# Tuning a minibinder against a Dokdonia IPExxxVDY family protein

The target is an IPExxxVDY family protein from Dokdonia.

Target sequence: MGTFKLVLEDDFGYDFTLIAIHGAIESYYLAYLLNKHLKLRLKRSRNDLIISHDVIAAEFPMYEYHNEKQYTTYHLFSNLTRIKKEPADNLSSLFKTETAIERRFFLEDLPRVDYLLKIREEGSGFAKTKTLKELNQIPQIITAYTVDIEELKTKENLIFE

Starting binder sequence: MRNLSPEVRAILERFKADVRKGLLPGAGERIPPEKLSEYRVRVDQFQVDLLGEGTPEEVIEALQFMAEESPALREPARRFIRVLRQ

Computed backbone of the complex, before any changes:
Amino acid sequence: MGTFKLVLEDDFGYDFTLIAIHGAIESYYLAYLLNKHLKLRLKRSRNDLIISHDVIAAEFPMYEYHNEKQYTTYHLFSNLTRIKKEPADNLSSLFKTETAIERRFFLEDLPRVDYLLKIREEGSGFAKTKTLKELNQIPQIITAYTVDIEELKTKENLIFE
Amino acid sequence: MRNLSPEVRAILERFKADVRKGLLPGAGERIPPEKLSEYRVRVDQFQVDLLGEGTPEEVIEALQFMAEESPALREPARRFIRVLRQ
């Protein structure tokens, strides 16, 4: 085991394909479109993805589908969420417009990406080129492309169940 | 109200049951802050289910019904209807 900082362990933890999706549509509609065009069964996860920044936790809606025949797991989630920051003094507010709306990104490296599709598969090559072609043929998707995970400063956020 | 397919009707019956059980806000109820995430998850799934089973016309009618049963969800429902009419 060399002096590398366990890079091989991190590389094994990143054994998945990550696709960035640009599209100005709601998450439930994108999930529907993926189910329709890619023959998936994405369902809204009971648990949002959570990124904590000290006191405030940002919640990112997620859809998931596990295909047991192909040993493939799909996670579709928002790269952007908006949170309301409660005023420290709630007594000073007559209405919620004093509560700031803050944007939070799941991957801060990619602030223009609307959605992320994480695809993990065991042992058989998933058809990446075909999947990207199908995604880019959906009219509501502006563009979709694979992300080079090694270039991301926040890539550890992608390690979840 | 139009004659909705059995699949869309089943989705609406589940929505009505969720409102009766307090899993979604009923008439006159606001959304408590601590329930926002849970309600969003349920609404998102209903929207995906409706899109998968109904025609655009059926989904619009279903969303109008949902807005009547749960007035706190009226703005999300109207937003979705606007998407469907594009």

Every structure and every verdict on binding here is predicted, not measured.

## Helix 2 and the binder's tail

Q: The first trial makes the change L51F in the binder's helix 2, where leucine rests against target Y29 and Y32. How does an aromatic ring fare there?

A: Predicted binding is weaker, so the starting design remains the incumbent, the best design so far. F51 keeps those tyrosines and adds target Y28, while binder R40 loses its salt bridge to target D48. The larger, stiffer side chain may fit only at a cost elsewhere.

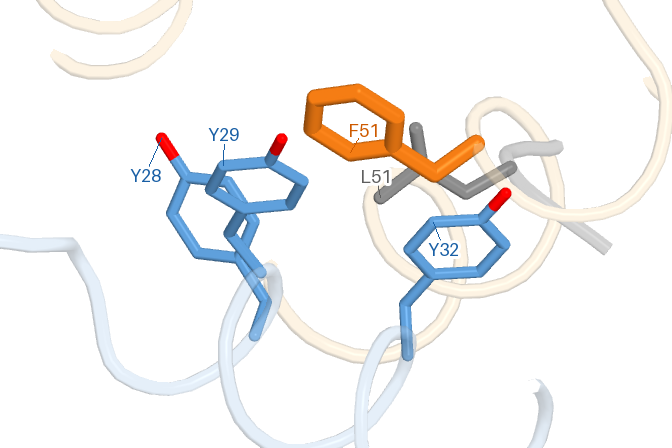
L51F beside target Y28, Y29 and Y32, with the old side chain gray, the new one orange and target residues blue. Throughout, dashed lines are the polar contacts of just the one model drawn; some don't hold up in repeat predictions, and the text doesn't count them.

Q: Binder S37, also in helix 2, hydrogen-bonds to target E59. What does S37H do?

A: The modelled interface improves, and S37H is carried forward. The pose shifts, with histidine hydrogen-bonding to the backbone of target R46 and leaning on target D48. Its longer reach probably lets it anchor to this target loop.

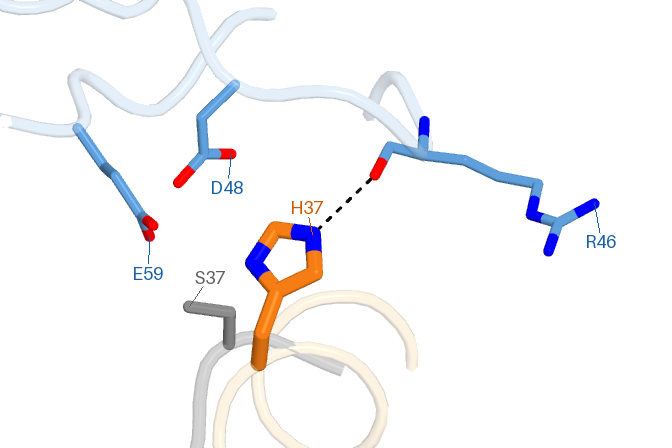
S37H with target R46, D48 and E59.

Q: Q86, the binder's C-terminal residue, makes no lasting contact with the target. What follows from Q86S?

A: The design ranks about the same, and the incumbent stays. Serine finds no stable partner either, which likely explains the result.

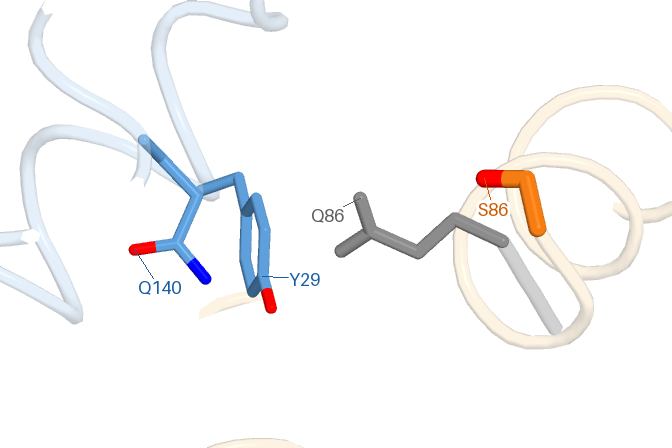
Q86S with target Y29 and Q140.

## Where helix 2 meets the target's tyrosines and charged loop

Q: In the incumbent, binder L51 lies against target Y28, Y29 and Y32. What happens when L51I swaps in its isomer?

A: The variant ranks far worse and is dropped. I51 holds target Y29 and Y32 but loses Y28, although binder R79 gains a salt bridge to target E26. Isoleucine branches closer to the backbone, and probably fills the space among the rings less well.

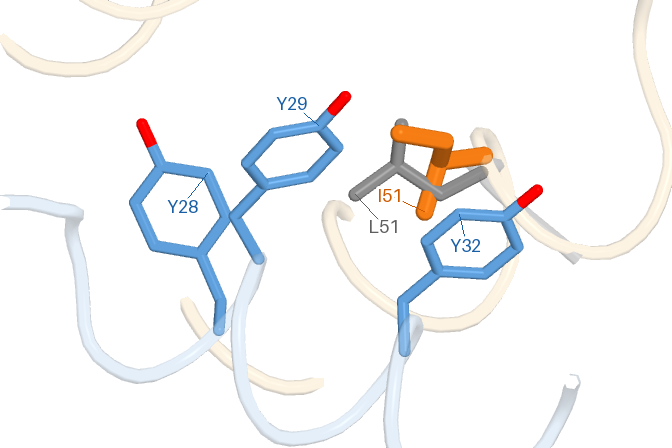
L51I with target Y28, Y29 and Y32.

Q: Binder Q45, in helix 2, touches target K43 and hydrogen-bonds to the backbone of target R44. How does Q45M compare?

A: It underperforms in silico by a wide margin. Methionine lies against target R44 without the hydrogen bond. The pose moves, binder V41 parts from target R46, and binder R79 pairs with target E26. The glutamine amide may be what holds the helix in register with the loop.

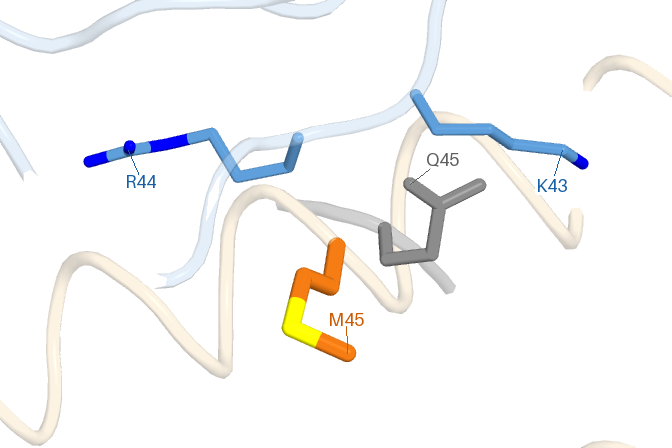
Q45M with target K43 and R44.

Q: Binder H37 bonds to the backbone of target R46 and rests on target D48. What comes of H37Y?

A: The design ranks worse, so histidine stays. Tyrosine preserves those contacts and adds hydrogen bonds to the backbone and side chain of target D48, while binder Q45 gains packing against target R44. These contacts do not explain the decline.

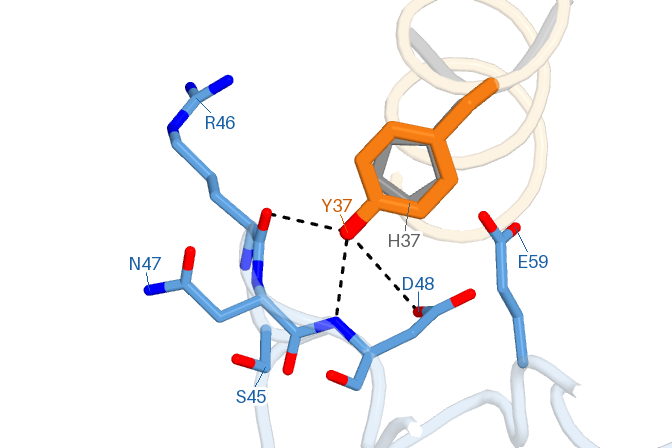
H37Y with target S45, R46, N47, D48 and E59.

Q: In the incumbent, R40 of helix 2 only grazes target R44, another positive residue. What is the effect of R40N?

A: The change is predicted to be harmful and is not kept. Asparagine has no persistent target contact, and the binder settles differently. Arginine may help set the pose, though so light a contact offers little explanation.

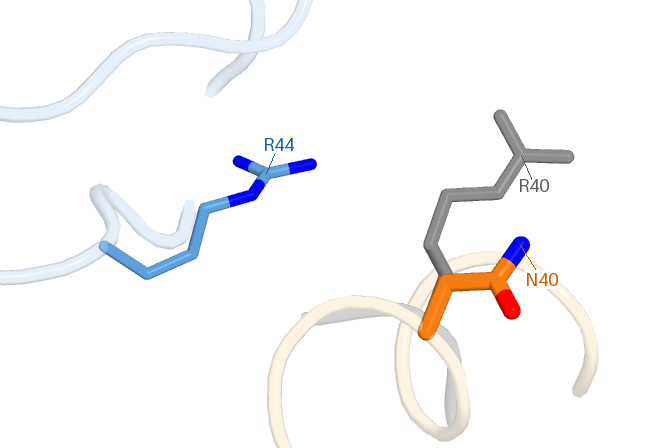
R40N with target R44.

Q: Binder D44, in helix 2, sits against target R44 and forms a salt bridge with it. How does D44W fare?

A: Predicted binding is much weaker, and the incumbent stands. The variant cannot be placed reliably on the target, so its contacts are unknown. Losing the negative charge opposite the arginine is a plausible cause, perhaps compounded by tryptophan's bulk.

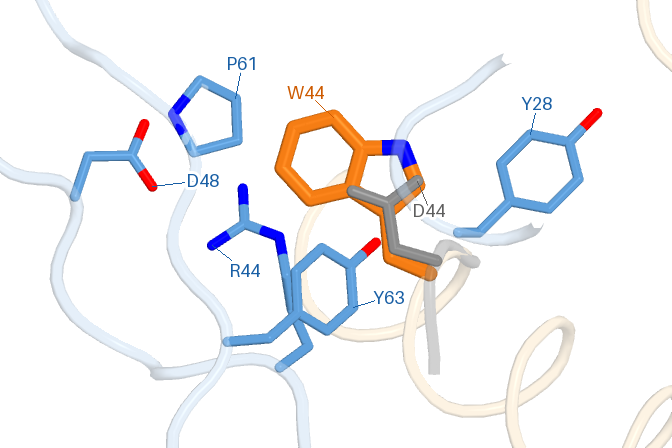
D44W laid onto the incumbent's pose, with target Y28, R44, D48, P61 and Y63.

## The binder's loops

Q: This trial puts a hydrophobic residue at the binder's tail, where glutamine has no regular target partner. What does Q86I bring?

A: Predicted binding is essentially unchanged, and Q86 stays. Isoleucine also fails to settle on the target, so it presumably buries nothing useful.

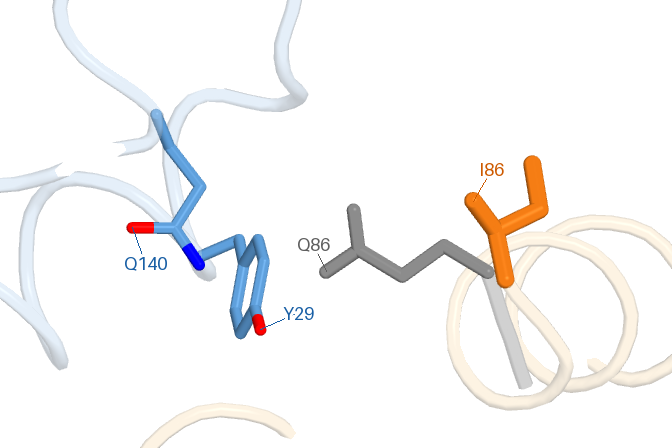
Q86I with target Y29 and Q140.

Q: R30 sits in a binder loop, without sustained target contact. What happens when R30E reverses its charge?

A: The change is predicted to be harmless, but brings no gain and is not adopted. Glutamate is likewise unengaged, probably too far from the target for its charge to matter.

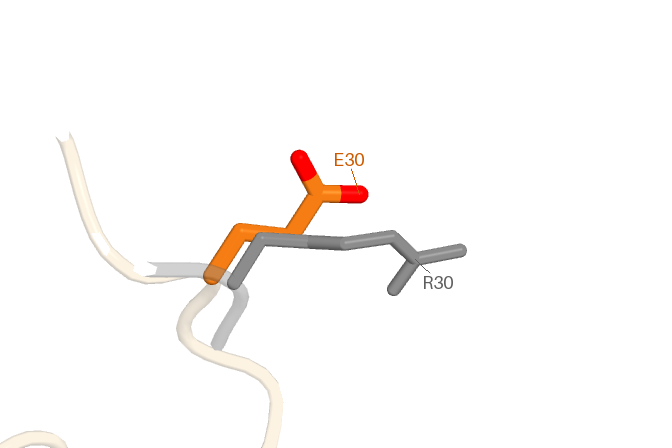
R30E, with no target residue near enough to draw.

Q: Q86R gives the binder's unpaired terminal position a positive side chain. How does it rank?

A: It comes out about level with the incumbent, which is retained. Arginine forms no durable contact, suggesting that no acidic partner is within easy reach.

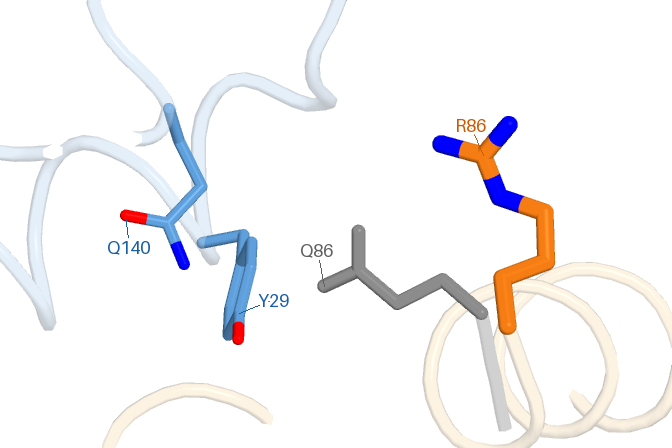
Q86R with target Y29 and Q140.

## Along the face of helix 2

Q: D44I replaces the binder aspartate that touches and salt-bridges target R44 with a compact hydrophobic residue. What is the result?

A: The modelled interface deteriorates sharply, and D44 stays. Again no trustworthy pose emerges. Since isoleucine is much smaller than tryptophan, the lost salt bridge is a likelier shared cause than bulk alone.

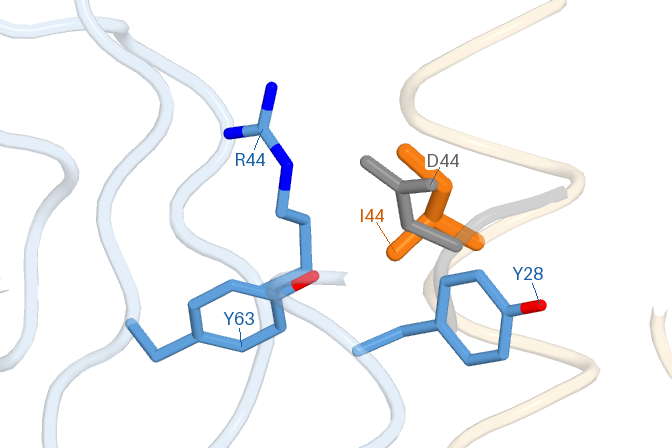
D44I with target Y28, R44 and Y63.

Q: Binder Q45 contacts target K43 and bonds to the backbone of target R44. What about Q45I?

A: This variant ranks far below the incumbent. Like methionine, isoleucine rests on target R44 in an altered pose. Neither side chain replaces the amide's hydrogen bond, which supports the idea that this bond matters.

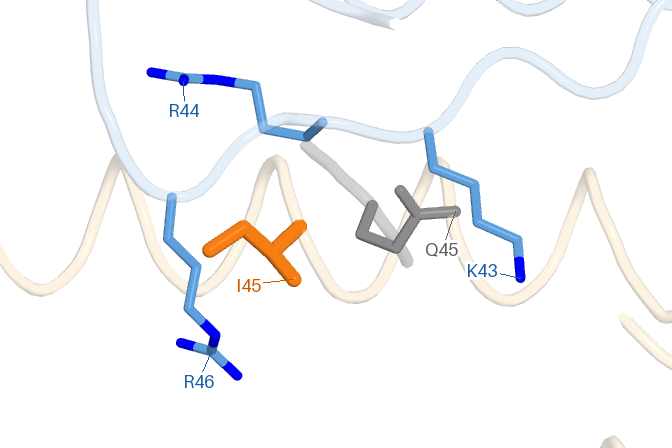
Q45I with target K43, R44 and R46.

Q: Binder L51 nestles among target Y28, Y29 and Y32. How does the smaller side chain of L51V do?

A: It greatly underperforms in silico, so leucine remains. Valine keeps target Y29 and Y32 but misses Y28, the pose changes, and binder Q45 loses touch with target K43. Taken with isoleucine and phenylalanine, this suggests that the site prefers leucine's particular length and shape.

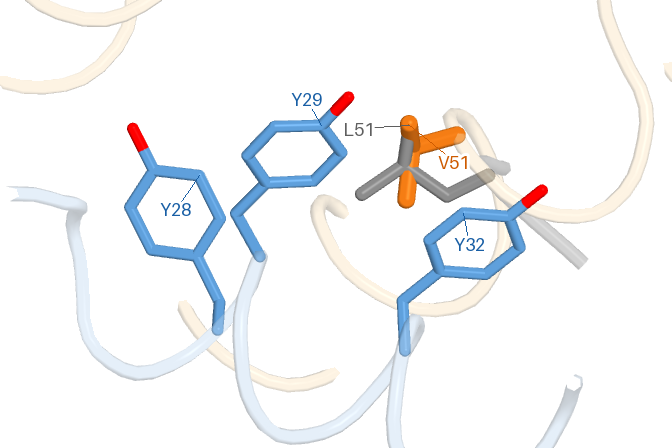
L51V with target Y28, Y29 and Y32.

## The tail and helix 4

Q: Q86L puts leucine in place of the binder's last residue, which has no firm hold on the target. What happens?

A: The ranking hardly moves, and the change is left behind. Leucine makes no consistent contact, like every residue tried here, so the position appears to lie outside the interface.

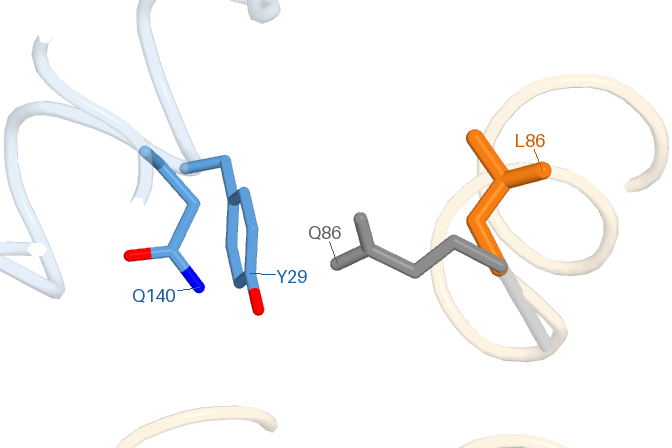
Q86L with target Y29 and Q140.

Q: F80, in the binder's helix 4, presses against target Y28. What does F80L do?

A: Predicted binding is stronger, and this variant becomes the incumbent. In a shifted pose, leucine reaches both Y28 and Y29 of the target, and binder R79 gains the salt bridge to target E26. Leucine may fit against the tyrosines more easily than a rigid ring does. The salt bridge may contribute, but it also appears with L51I and Q45M, so it is no guarantee of improvement.

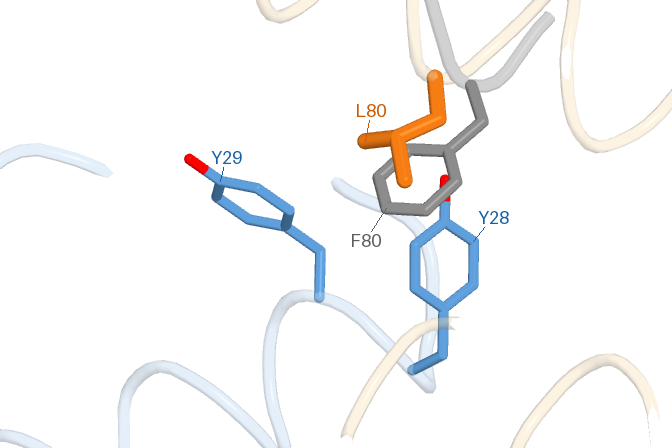
F80L with target Y28 and Y29.

## The interface as a whole

The best design overall carries S37H and F80L. It ranks far better than the starting design, and its interface is predicted with confidence.

Final binder sequence: MRNLSPEVRAILERFKADVRKGLLPGAGERIPPEKLHEYRVRVDQFQVDLLGEGTPEEVIEALQFMAEESPALREPARRLIRVLRQ

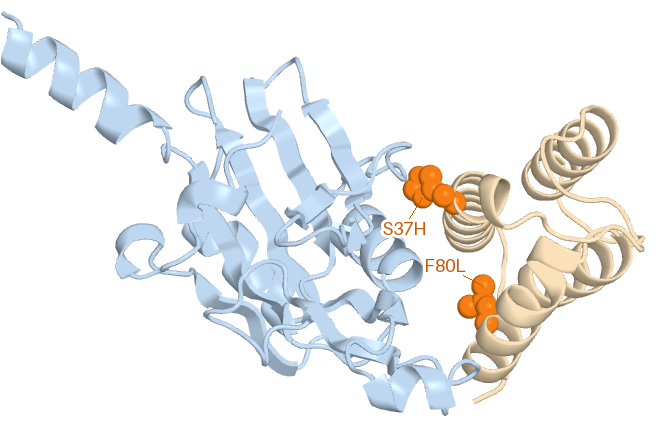
The final complex, with the target pale blue, the binder pale orange and the side chains that differ from the start as orange spheres.

Along the target's charged loop, the predictions favor specific polar partners on binder helix 2. These are an acidic D44 to pair with target R44, an amide at Q45 for that arginine's backbone, and H37 for the backbone of target R46. Binder V41 adds packing against these arginines, and binder R40 is preferred to asparagine despite its light contact.

Against target Y28, Y29 and Y32, the predictions favor well-fitted aliphatic side chains, with leucine at binder positions 51 and 80. Binder Q47 and V48 also cover target Y28, and binder R79 offers a positive charge to target E26.

The changes to avoid in the binder, by these predictions, are hydrophobic replacements at 44 or 45, beta-branched residues or phenylalanine at 51, and tyrosine in place of H37, even when they add contacts. The changes tried at binder positions 30 and 86 make little difference to predicted binding.